# Fitting a minibinder to a blue light sensor

How can one small protein satisfy a surface that mixes oily rings, charged arginines and exposed backbone? That is the problem posed by this site on the blue light sensor protein of Stenotrophomonas.

Target sequence, possibly a single domain: MPLRAIAYASEAIPGLSMDHVDDLSRGAARFNLEAGVTGVLLYDGHRFLQYIEGPEDSINVVYSRILGARSHCELLELGRGRVSGRFFPYWSMRLLWTDPADIRSVARGNWSGLSRGGALRQLGQVVAPHLA

Starting binder, 83 residues: MSSEQKLGVEQWEFYVDFSERLAELVEGGMDEEGFERFIDEASERMERLIDKYAPGNPEIREKFERFREAMISEFRSVFRDYQ

Modelled complex:
Amino acid sequence: MPLRAIAYASEAIPGLSMDHVDDLSRGAARFNLEAGVTGVLLYDGHRFLQYIEGPEDSINVVYSRILGARSHCELLELGRGRVSGRFFPYWSMRLLWTDPADIRSVARGNWSGLSRGGALRQLGQVVAPHLA
Amino acid sequence: MSSEQKLGVEQWEFYVDFSERLAELVEGGMDEEGFERFIDEASERMERLIDKYAPGNPEIREKFERFREAMISEFRSVFRDYQ
């Protein structure tokens, strides 16, 4: 089954509470599980960075919901395309609270062609110490 | 860095490494016997990482066993897509 992936960065709306972000993440995880979508969501208190992967129809539905969400604005799509295998097969959506420097570094990475050696590798390096 | 964090990092580096190897091998015409040997090697090495970093901690072991299962399942999916 062909897999697609999308990555984006965005700005959280002002006043978004920690509990609200946790609730959004849990809701996304439930929806993504049913859709066969895996991925990670970084949050630093001000910005989001998210990577999602899965079947094309599922990715289109999930990304449409992301684009319509009122929890963020100023969405910048970092890249999208075909992937030969899942980079994060572990979670339907893993929320990770990170430093702003992590999001900046990953967002500025090379997302061209969703290369595993570019920004996606940098994302993996941020996530890896927190697999447990 | 805690043992849990070290396990996470090493398991991640292993996954990236083996994912790249698998992609090359299947593109080169890997057969089912070759794939089963690849999976056996991957499973053995992942189990050793868990044994190294999570001795006597069943909660962490269980969590990382689930990660190992997810990785192996993904490897099988990649192989099947090339058949």

However believable they look, the structures and binding changes here are computed, not measured. Mutations are always in the binder, and residues numbered 84 or higher belong to the target, as do any others so labelled.

## Step 1

Problem: What does E4S+A23E, in helix 1, do to the starting design?

Solution: Predicted affinity is higher, and both mutations are kept. Where A23 had no lasting contact, E23 hydrogen-bonds to target S84 and forms a salt bridge with R116. Position 4 largely releases A132, while binder Q11 gains a hydrogen bond to Y90. The charge pair plausibly helps, though neither mutation is tested alone.

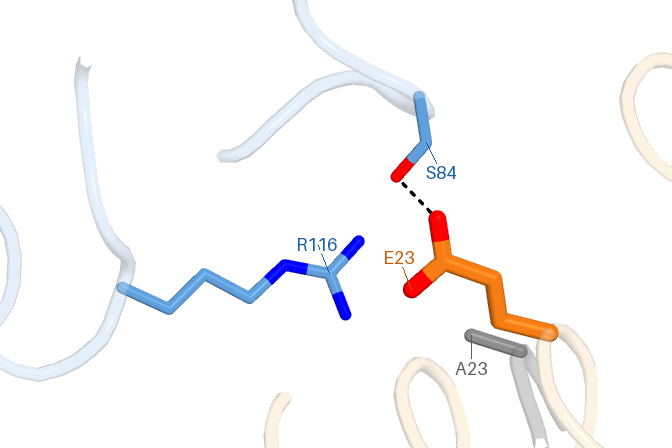
A23E beside target S84 and R116, with the old side chain gray, the new one orange and target residues blue. Each close-up shows one of several predicted models, with close polar atoms joined by dashes; the description keeps to bonds found in a majority of the models.

## Step 2

Problem: How does V9S+F64Y+A70V, spanning helices 1 and 3, fare?

Solution: It is predicted to bind much more weakly than the best design so far and is dropped. S9 only grazes target A128 and P129, and Y64 leaves L131 and A132. V70 adds P89, but binder E74 loses its salt bridge to R86. Thinner nonpolar packing may contribute.

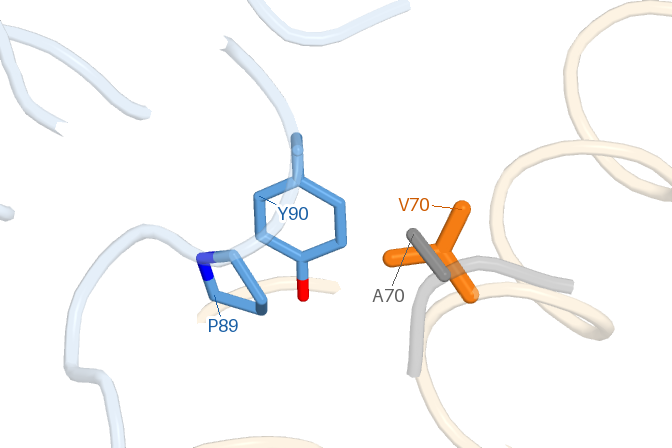
A70V with target P89 and Y90.

## Step 3

Problem: What follows from F67Y+E74M+D81S in helix 3?

Solution: Predicted affinity is essentially unchanged, and the mutations are not kept. Y67 adds a hydrogen bond to the target's L131 backbone. M74 trades polar bonds with R86 for packing, and S81 releases target M1. Gains and losses may cancel.

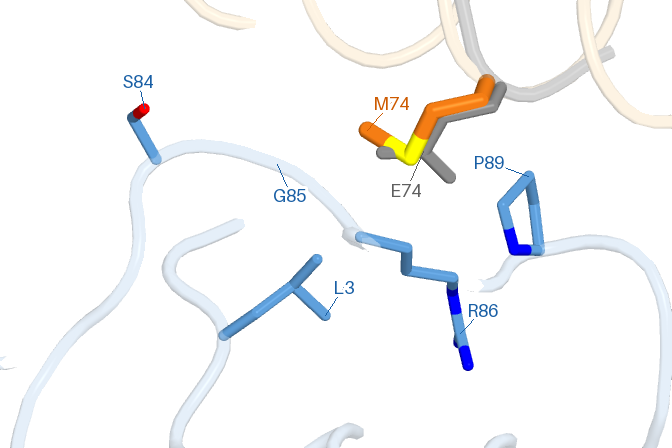
E74M with target L3, G85, R86 and P89.

## Step 4

Problem: And F64Y+M71Y+D81A, on the same helix?

Solution: This design is predicted to bind more tightly, so all three carry forward. Y64 keeps target L131 but loses A132, Y71 brushes P89 and Y90 where methionine had no stable partner, and A81 releases target M1. Binder Q11 and F67 gain contact with L131 and A132, respectively. These small shifts do not clearly explain the gain.

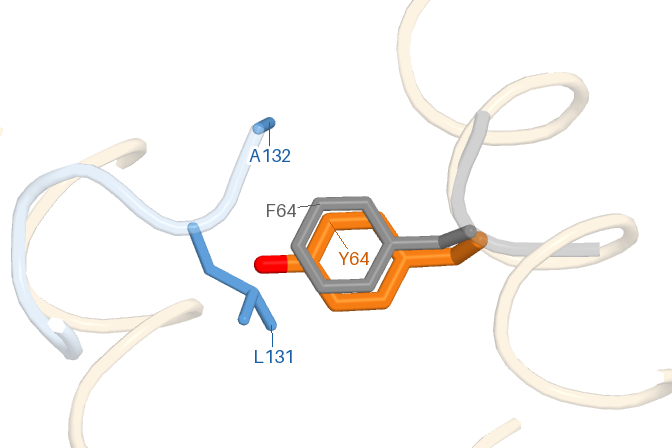
F64Y with target L131 and A132.

## Step 5

Problem: What happens when V16F puts a ring in helix 1?

Solution: Predicted affinity is higher, and F16 joins the best design so far. Valine reached only target F87. Phenylalanine also lies against R116, L120 and R121, and a backbone hydrogen bond links it to R116. The ring probably suits the nonpolar surface of the leucine and the arginine stems. Nearby, binder D17 gains a salt bridge with R121.

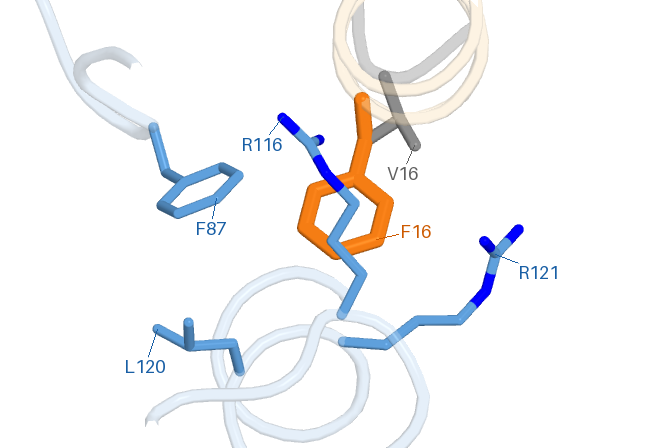
V16F with target F87, R116, L120 and R121.

## Step 6

Problem: E13S+R66E alters a charge on both helix 1 and helix 3. With what result?

Solution: Predicted affinity is much lower, and the pair is discarded. S13 loses the hydrogen bond to target Q125, and binder D17 parts from R121. E66 stays against Y90 and adds a hydrogen bond, apparently too little compensation.

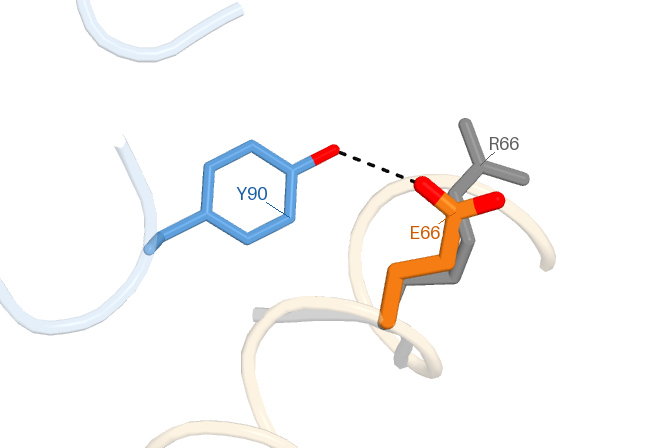
R66E with target Y90.

## Step 7

Problem: How does the binder respond to V9N+W12M+Y64F?

Solution: It is predicted to bind far more weakly, so none is kept. In helix 1, M12 touches a broad target patch but lacks tryptophan's hydrogen bond to the F87 backbone, and N9 scarcely reaches A128 and P129. F64 loses A132. Any of these could contribute.

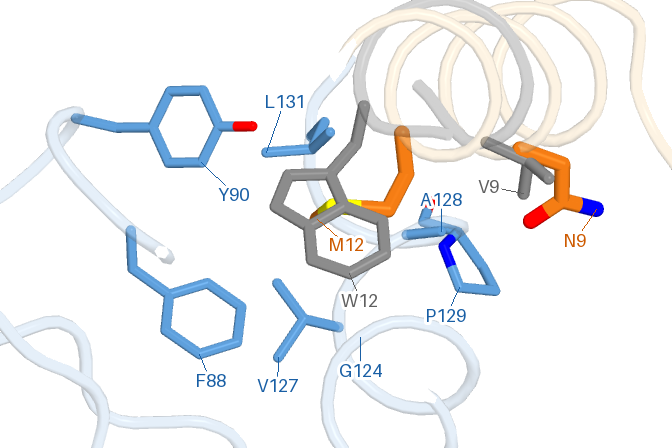
W12M and V9N with target F88, Y90, G124, A128, P129 and L131.

## Step 8

Problem: What about W12I+E20Q+E23V, all in helix 1?

Solution: Much lower predicted affinity rules this set out. I12 gives up target F88 and the F87 backbone bond. V23 cannot pair with R116, although Q20 still touches that arginine. Losing both the large ring and the charge pair is a likely cause.

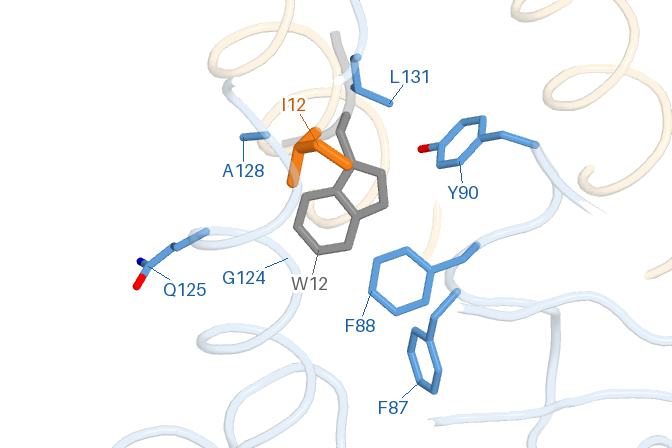
W12I with target F87, F88, G124, A128 and L131.

## Step 9

Problem: What comes of placing aspartates in helices 1 and 3 with E23D+Y71D?

Solution: The variant is predicted to bind much more weakly and is set aside. D23 preserves the polar bonds to target S84 and R116 but no longer nestles against S84. D71 moves to Y90, abandoning P89 and W91, which tyrosine touches in the best design so far. A small charged group may suit those rings poorly.

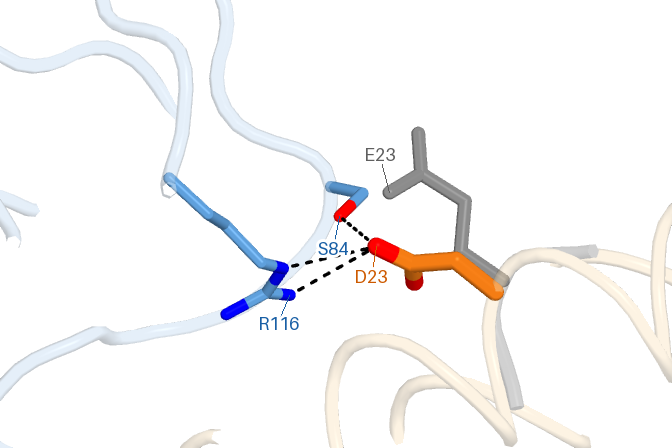
E23D with target S84 and R116.

## Step 10

Problem: How do the nonpolar mutations E13A+E20M+A70F perform?

Solution: Predicted affinity is far lower, and they are dropped. The original residues met target Q125, R116 and Y90, respectively. The variant cannot be placed reliably on the target, so contacts offer no explanation.

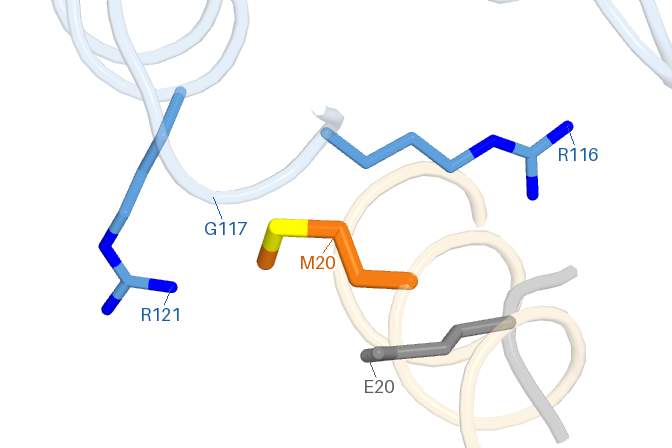
E20M with target R116, G117 and R121.

## Step 11

Problem: Y71F removes a hydroxyl from helix 3. What is the effect?

Solution: The design is predicted to bind much more weakly, so tyrosine stays. F71 keeps target P89 but loses W91, and binder W12 and S19 lose hydrogen bonds to F87 and R116. The hydroxyl itself showed no hydrogen bond to the target, so its role may be to help seat the binder.

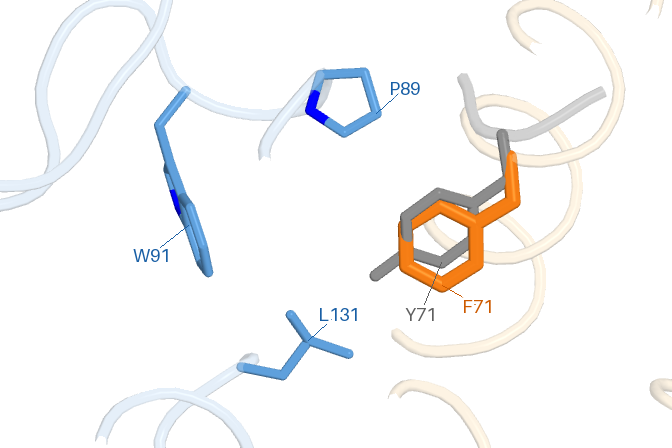
Y71F with target P89, W91 and L131.

## Step 12

Problem: What do the similarly sized replacements E13Q+Y15F do in helix 1?

Solution: They give much lower predicted affinity and are rejected. Q13 no longer bonds to target Q125. F15 retains F87 but loses P89 and the hydrogen bond to the R86 backbone, which presumably needs the hydroxyl.

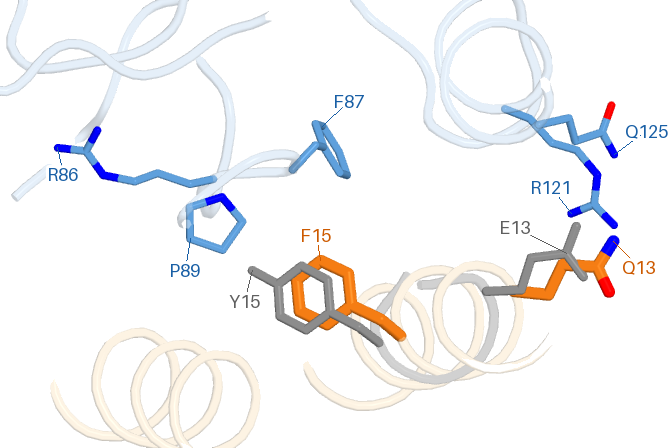
Y15F and E13Q with target R86, F87, P89 and Q125.

## Step 13

Problem: Staying in helix 1, where does V9A+E13S+E20Q lead?

Solution: Predicted affinity is far lower, and nothing is carried forward. These positions had touched target A128, P129, Q125 and R116. Removing two acids near arginines might hurt, but the modelled arrangement is too uncertain to tell.

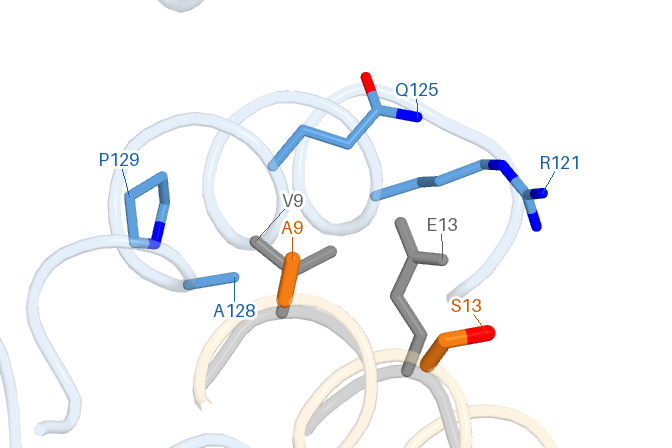
V9A and E13S with target R121, Q125, A128 and P129.

## Step 14

Problem: What if D17Y swaps an acid in helix 1 for a ring?

Solution: The binder is predicted to bind far more weakly, so aspartate remains. The salt bridge to target R121 disappears, and tyrosine finds no lasting partner. Binder W12 and S19 also lose hydrogen bonds, suggesting that the charge pair steadies its neighbours.

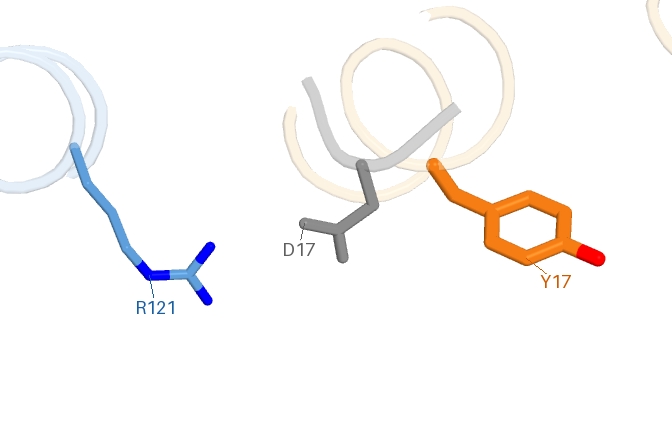
D17Y with target R121.

## Step 15

Problem: How does M1S+D17E, changing the opening loop and lengthening that acid, compare?

Solution: Predicted affinity is much lower, and both mutations are discarded. Binder S1 loses target P129, and E17 does not hold R121 despite its charge. Side-chain length may matter, although the two effects cannot be separated.

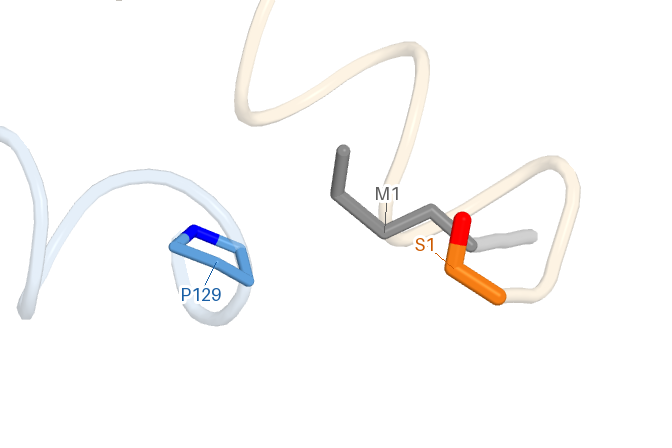
M1S with target P129.

## Step 16

Problem: What results from F16L+K63L, in helices 1 and 3?

Solution: This variant is predicted to bind much more weakly and is not kept. L63 touches target A132 as lysine did, but L16, like the earlier valine, reaches only F87. Lost contact with R116, L120 and R121 is the likelier explanation.

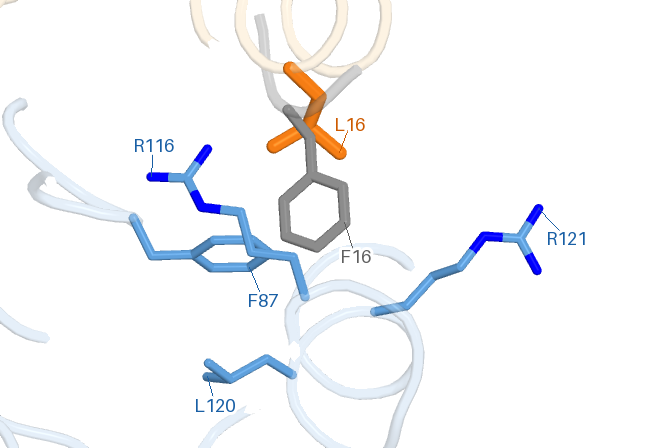
F16L with target F87, R116, L120 and R121.

## What the target wants

The best design overall carries E4S+V16F+A23E+F64Y+M71Y+D81A. It is predicted to bind far more tightly than the start, with a confidently modelled interface.

Final sequence: MSSSQKLGVEQWEFYFDFSERLEELVEGGMDEEGFERFIDEASERMERLIDKYAPGNPEIREKYERFREAYISEFRSVFRAYQ

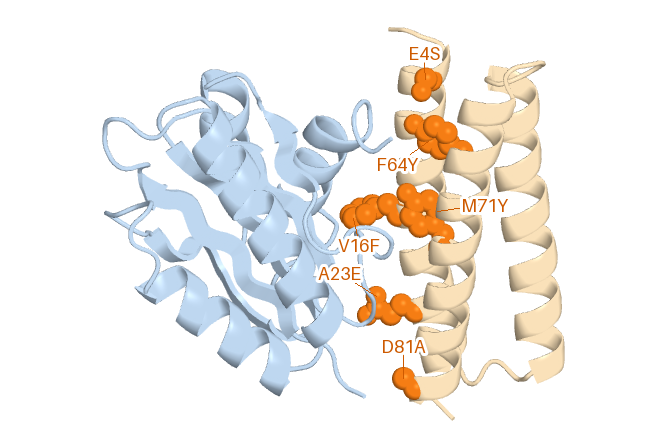
The final complex, with the target pale blue, the binder pale orange and the side chains that differ from the start as orange spheres.

The predictions favor aromatic binder residues bordered by well-placed acids. Single mutations give the clearest support to F16 against target F87, R116, L120 and R121, to D17 paired with R121, and to Y71 beside P89 and W91.

Combined mutations suggest, less firmly, keeping W12 and Y15, whose rings both pack and hydrogen-bond to the target backbone. They also point to nonpolar V9 against A128 and P129, E13 facing Q125, and E23 reaching S84 and R116. Positions 67 and 74 contact the target too, but appear more tolerant.

The predictions argue against shrinking the rings at binder positions 12 and 16, removing the hydroxyls at 15 and 71, or neutralizing the acids of helix 1 that bond to the target. On this surface, even a chemically similar replacement can carry a large predicted cost.